Nanobody design against a nucleotide pyrophosphohydrolase

The target is a nucleotide pyrophosphohydrolase, and the binder is a nanobody of 124 residues.

Target sequence: MRHYGELEALVIAWAAQKGILENGTPRAQAMKTWEETDELITAIENDNREEVIDALGDILVTIIIQAEMQGLKLVDCLESAYNVIAKRTGKMVDGQFVKDK

Starting nanobody: QVQLVESGGGLVQTGDSLRLSCAASGRTLSEYNMGWFRQAPGKERELVAAIRGRRGRTYYADFAKGRFTISRDNAKNMLYLRMSSLKPEDTAVYYCAAADEHFSMLVREQYTYWGQGTQVTVSS

Computed backbone of the complex, before any changes:
Amino acid sequence: MRHYGELEALVIAWAAQKGILENGTPRAQAMKTWEETDELITAIENDNREEVIDALGDILVTIIIQAEMQGLKLVDCLESAYNVIAKRTGKMVDGQFVKDK
Amino acid sequence: QVQLVESGGGLVQTGDSLRLSCAASGRTLSEYNMGWFRQAPGKERELVAAIRGRRGRTYYADFAKGRFTISRDNAKNMLYLRMSSLKPEDTAVYYCAAADEHFSMLVREQYTYWGQGTQVTVSS
């Protein structure tokens, strides 16, 4: 089983090779995430373990690609979200959520 | 490359049913997300229904839910749109389209192969 960071890099390389990074858009990639999430709901409703595993992986792939399109490291996005969760009240600056560097 | 040819359009009356067909050649339909789009006069081309290449998951626009059914026959390499309870506002040119399975089936701009269209006219 490969380490998560290695898999993330392989997904980004795969997306580049497939033309997803060049020919896609952030909005279209977000629509793909919605589509994969809808498949997860179906897999859960059908009690289909193999399709749940596939759907969870596919959702994560779309999020990795989205972060790459945005010029972001996904781990930084996750850390920012966790810092908000850990504080209970969140952190607002000038009426906007401000992502920590 | 994929070539797509629609058929089955025509003039029908309100309340009628009609089945559109799309014959694909060059590549197997299961390699693509497939969609039906329509374009009424003066309007932009809009998604009617889509079917995912893998596993055949379907999507319907709100106006199509409960009235239209997308389906495919992989053995014949055919895509279908069965339309029932037709209304005058369904009058449009209907297009068959294909997108790489790794792109969204819901984003018109990601569909790269298009048929020439078939006219559906629904009279009062």

The site is mostly helical. It includes an acidic stretch (E35, E36, D38, E39, E51, D54 and D58), the lysines K18 and K32, and nonpolar surface from W14, I20, A28, M31 and W34. The nanobody meets it mainly with its CDR2 and CDR3 loops. Numbering runs sequentially along each chain and follows no antibody scheme. Every structure and binding outcome here comes from computation, not from experiment.

1. Relative to the starting design, S to D at position 104 makes the nanobody a far poorer predicted binder. This CDR3 serine hydrogen-bonds to the target's E35, whereas the aspartate variant cannot be placed reliably on the target. The likely trouble is that a hydrogen-bond donor has become a negative charge facing another carboxylate. The serine stays.

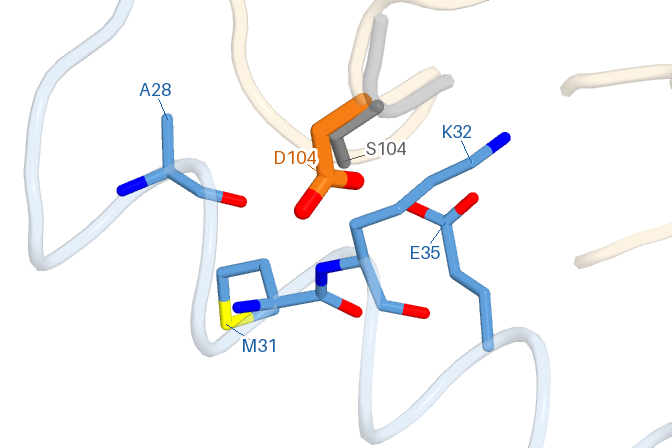
S to D at position 104, laid onto the earlier design's pose near target A28, M31, K32 and E35, with the old side chain gray, the new one orange and target residues blue. Here and below, any dashes link polar atoms that lie close in one sampled model; a bond that most other predictions lack is treated as absent in the text.

2. Consider H to Y at position 102, which improves predicted binding. The CDR3 histidine rests against the target's W14 alone, while tyrosine also reaches K18 and I20. Its larger ring plausibly covers more of the patch formed by the indole, the isoleucine and the lysine's aliphatic stem. This variant becomes the best design so far.

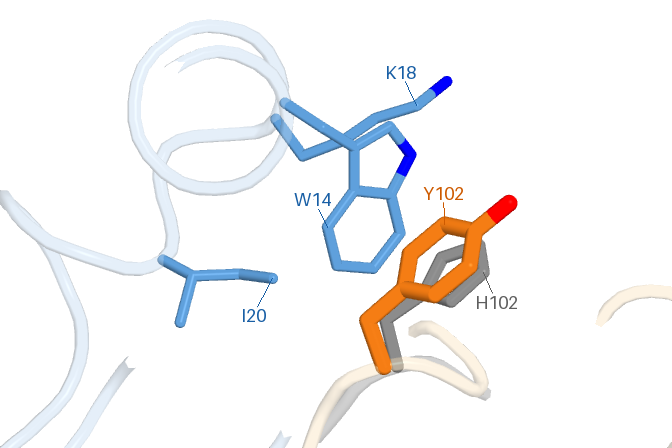
H to Y at position 102, with target W14, K18 and I20.

3. According to the prediction, R to K at position 55 together with Y to L at position 102 makes the binder worse at holding the target. In CDR2, R55 pairs with the target's E39 and D54 and lies against E51; lysine keeps E39 but exchanges the others for D58. The binder's R52 gains a salt bridge to E35, and leucine touches the same residues as tyrosine did. This variant cannot tell us which mutation is responsible, and neither is kept.

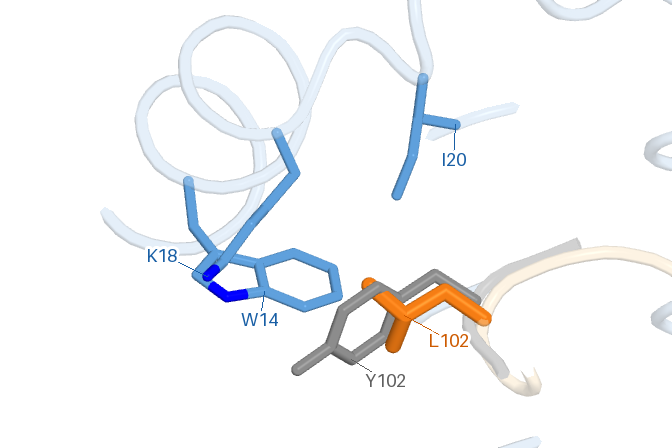
Y to L at position 102, with target W14, K18 and I20.

4. If you change Y to M at position 102, predicted binding goes down. Methionine still meets the target's W14, K18 and I20, so the contacts alone do not explain the drop. A flexible chain may fit this patch less well than a broad, rigid ring. Tyrosine is retained.

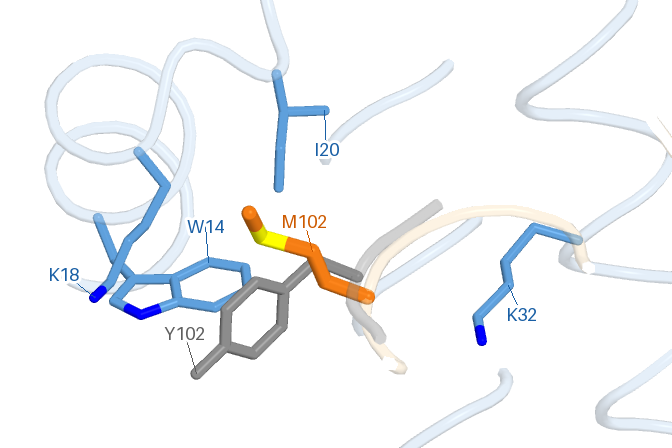
Y to M at position 102, with target W14, K18, I20 and K32.

5. In the model, N to S at position 33 with Q to E at position 110 renders the binder less sticky toward the target. N33, in CDR1, grazes the target's K32, and serine makes no lasting contact. Q110, in CDR3, only brushes G24 and A28, while glutamate settles against A28. Losing the asparagine or putting a charge beside a nonpolar residue could each be costly. Both mutations are dropped.

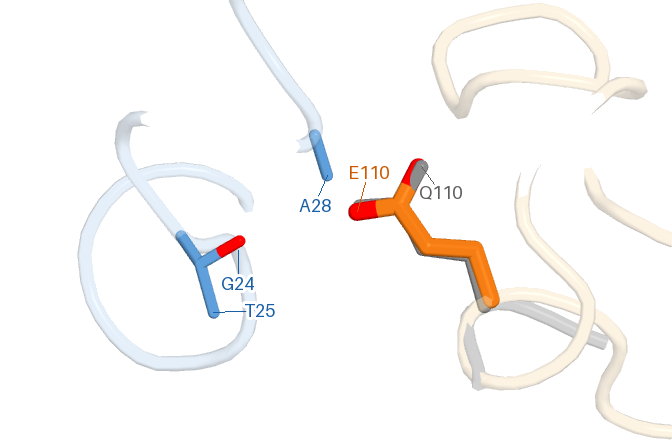
Q to E at position 110, with target G24, T25 and A28.

6. Compared with the best design so far, N to T at position 33 gives a poorer predicted binder. The light touch on the target's K32 disappears, and CDR3 changes too: M105 gains contact with E35, but Y102 loses K18 and F103 loses its backbone hydrogen bond to K32. I infer that the asparagine helps position CDR3, and it stays.

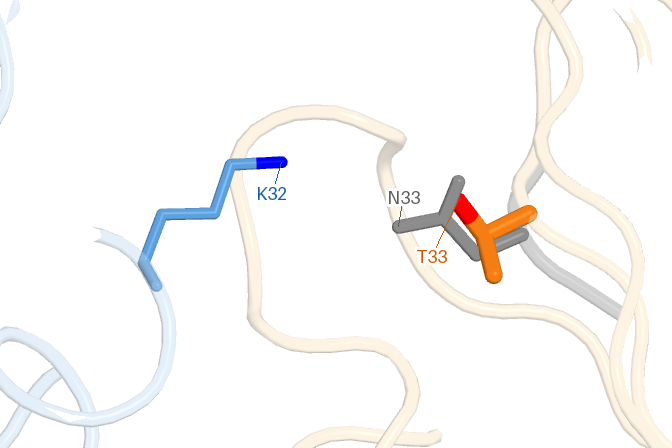
N to T at position 33, with target K32.

7. Consider F to Y at position 103, which leaves predicted binding about where it was. Either CDR3 ring sits against the target's I20, with the same backbone hydrogen bond to K32. The added hydroxyl finds no evident partner, and the best design so far is unchanged.

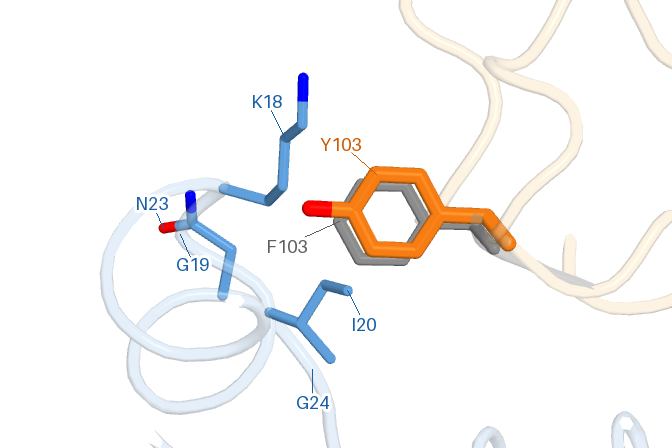
F to Y at position 103, with target K18, G19, I20, N23 and G24.

8. By the prediction, R to K at position 54 combined with F to Y at position 103 makes the binder better at holding the target. In CDR2, lysine keeps the arginine's salt bridge to the target's D58, and tyrosine keeps the contacts with I20 and K32. Since the tyrosine alone made little difference, the gain probably comes from the lysine or from the pairing, though the contacts do not show why. Both mutations are carried forward.

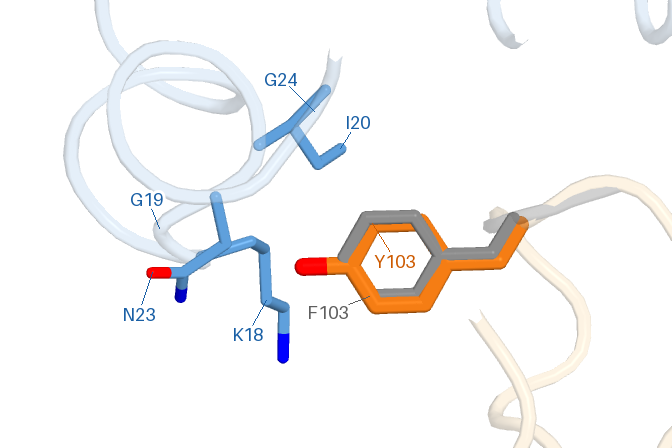
F to Y at position 103, with target K18, G19, I20, N23 and G24.

9. If you change R to E at position 57 and L to F at position 106, predicted binding falls. R57, in CDR2, lightly touches the target's E39 and T42, and glutamate brings a negative charge up against E39. In CDR3, phenylalanine keeps the leucine's contacts with M31 and E35 and adds W34. Charge repulsion is the natural suspect, but the mutations are not tested separately. Neither is kept.

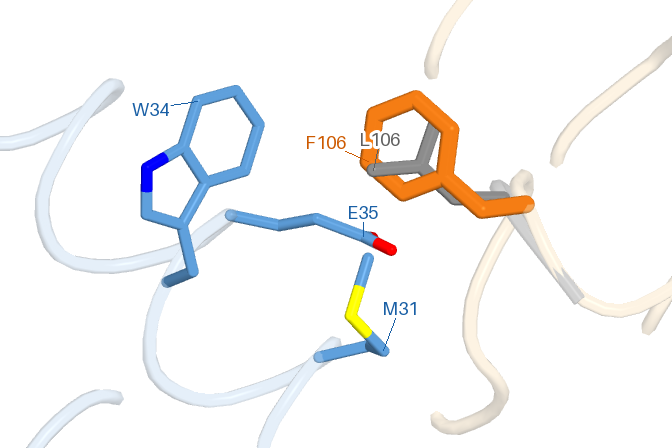
L to F at position 106, with target M31, W34 and E35.

10. As modelled, M to A at position 105 renders the binder stickier toward the target. This CDR3 residue hydrogen-bonds to the target's E35 through its backbone, which alanine does equally well. The differences lie in CDR2: R52 gains a salt bridge to E35, and Y59 now lies against W34 and hydrogen-bonds to D38, although R52 loses its packing against E39 and R55 its salt bridge there. Removing bulk may let the loops reseat on the helix. The alanine joins the best design so far.

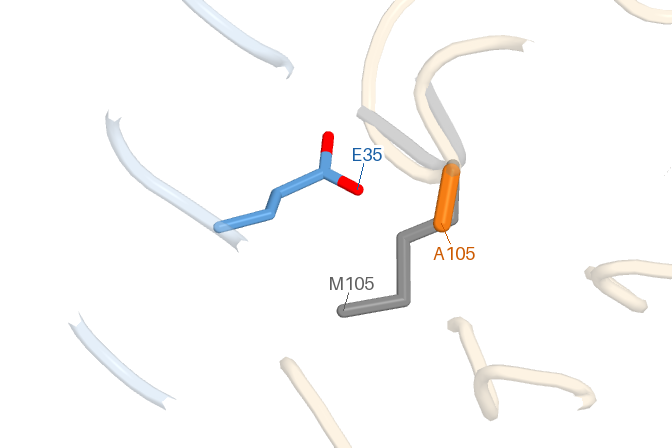
M to A at position 105, with target E35.

11. Relative to the best design so far, G to A at position 53 makes a roughly equivalent predicted binder. Neither residue at this CDR2 position makes a stable contact with the target. The binder's K54 gains contact with E39, while Y103 loses its backbone hydrogen bond to K32. The methyl group seems tolerated without helping, so glycine remains.

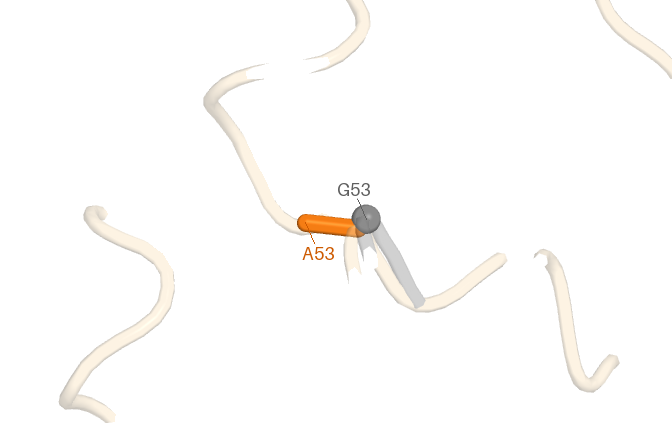
G to A at position 53, with no target residue near enough to be drawn.

12. Consider K to Y at position 54 with Y to L at position 103, which greatly worsens predicted binding. K54 bridges the target's E36 and D58, whereas tyrosine offers only a hydrogen bond to D54. Leucine keeps the backbone bond to K32 but loses I20. The binder's R52 also trades its salt bridge with E35 for contact with E39, and L106 gains a backbone bond to E35. Lost charge pairing and lost ring packing may both contribute. Both mutations are discarded.

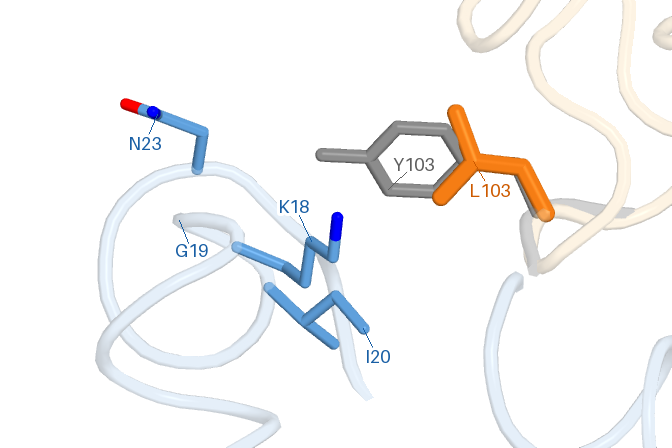
Y to L at position 103, with target K18, G19, I20 and N23.

13. According to the prediction, Y to N at position 103 plus S to R at position 104 makes the binder far worse at holding the target. The original residues engage the target's I20, K32 and E35, but the variant has no dependable bound arrangement to compare. Asparagine gives up the ring, and arginine, despite a charge that suits E35, may be too large for the serine's place. The effects cannot be separated, and neither mutation is kept.

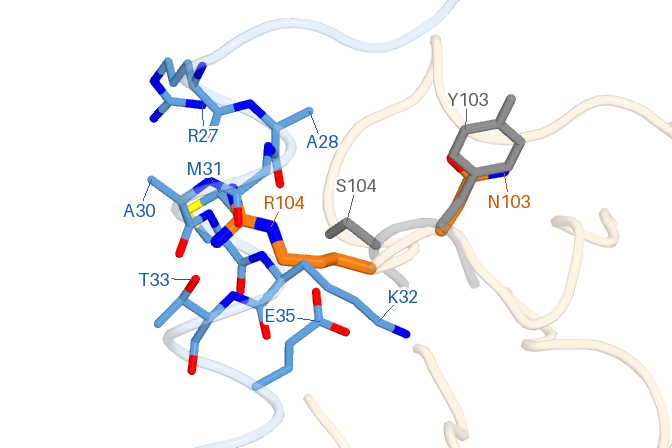
Y to N at position 103 and S to R at position 104, laid onto the earlier design's pose near target A28, M31, K32 and E35.

14. If you change Y to R at position 102, predicted binding drops. Arginine still lies along the target's K18 and I20 and hydrogen-bonds to the K18 backbone, but it loses W14. The backbone bond to K32 shifts from binder position 103 to 102. The new polar contact apparently does not make up for the missing ring, so tyrosine stays.

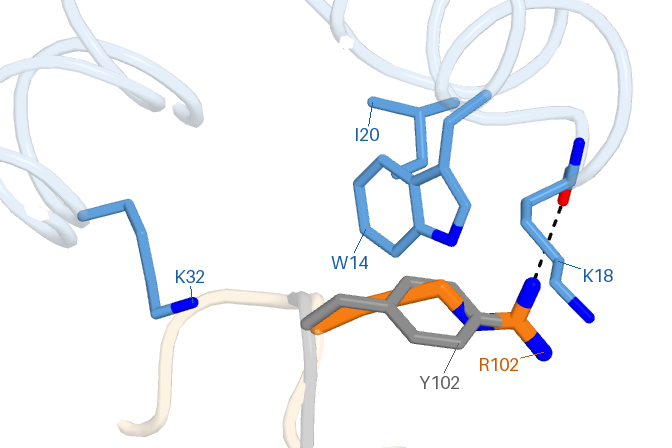
Y to R at position 102, with target W14, K18, I20 and K32.

15. In the model, Y to L at position 102, this time alone, renders the binder less sticky toward the target. Leucine touches the target's W14, K18 and I20, and the backbone bond to K32 again moves from position 103 to 102. With histidine, methionine and arginine also falling short, the patch seems to prefer a large aromatic ring to mere hydrophobicity. Leucine is not kept.

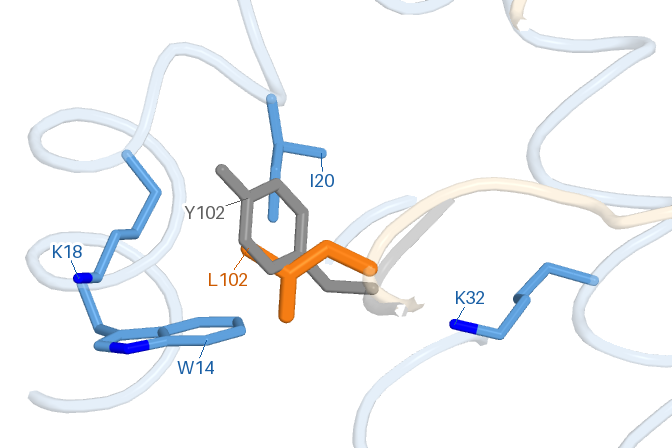
Y to L at position 102, with target W14, K18, I20 and K32.

16. Against the best design so far, R to F at position 57 makes a poorer predicted binder. Here the arginine forms a salt bridge with the target's D38 and a hydrogen bond to T42, while phenylalanine merely leans on E39 and T42. The binder's K54 loses its bridge to E36 and Y59 its packing against D38, though L106 gains a backbone bond to E35. As with the glutamate variant, this suggests that the acidic surface favors a positive charge here. Arginine stays.

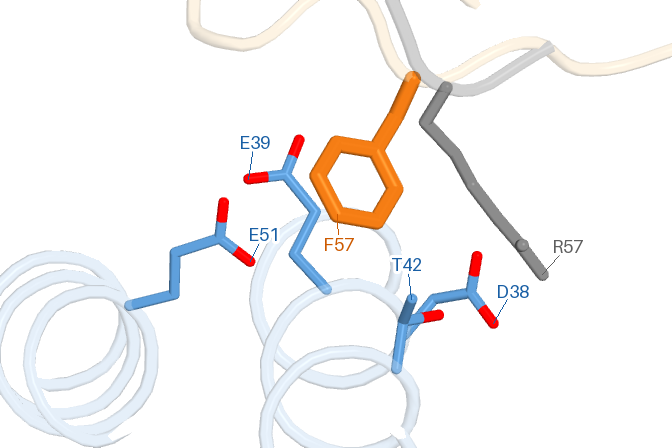
R to F at position 57, with target D38, E39, T42 and E51.

The best design overall is variant 10, which carries R to K at position 54, H to Y at 102, F to Y at 103 and M to A at 105. It is predicted to bind far better than the starting nanobody, and its interface is modelled with confidence.

Final nanobody: QVQLVESGGGLVQTGDSLRLSCAASGRTLSEYNMGWFRQAPGKERELVAAIRGKRGRTYYADFAKGRFTISRDNAKNMLYLRMSSLKPEDTAVYYCAAADEYYSALVREQYTYWGQGTQVTVSS

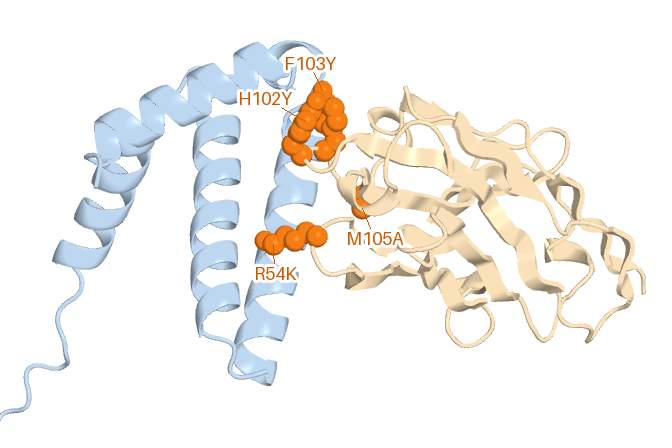
The whole final complex, with the target pale blue, the binder pale orange and the side chains that differ from the start as orange spheres.

For this target, the predictions favor a positively charged CDR2 over the acidic surface. The binder's R52 pairs with E35, E36 and E39, K54 with E36 and D58, R55 with E51 and D54, and R57 with D38, while Y59 adds contacts with W34 and D38.

In CDR3, they favor tyrosine at 102 against the target's W14, K18 and I20, and an aromatic ring at 103 against I20. Small residues suit the positions facing E35, with serine at 104 and alanine at 105. The binder's L106 and V107 cover the nonpolar surface around M31, although neither is tested on its own, and N33 in CDR1 appears worth keeping.

The models argue against acidic side chains beside the target's carboxylates, removing positive charge from CDR2, and replacing the rings at 102 and 103 with nonaromatic residues. Bulk at 104 and the combined changes at 54 and 103 also look risky, though that evidence comes from paired mutations.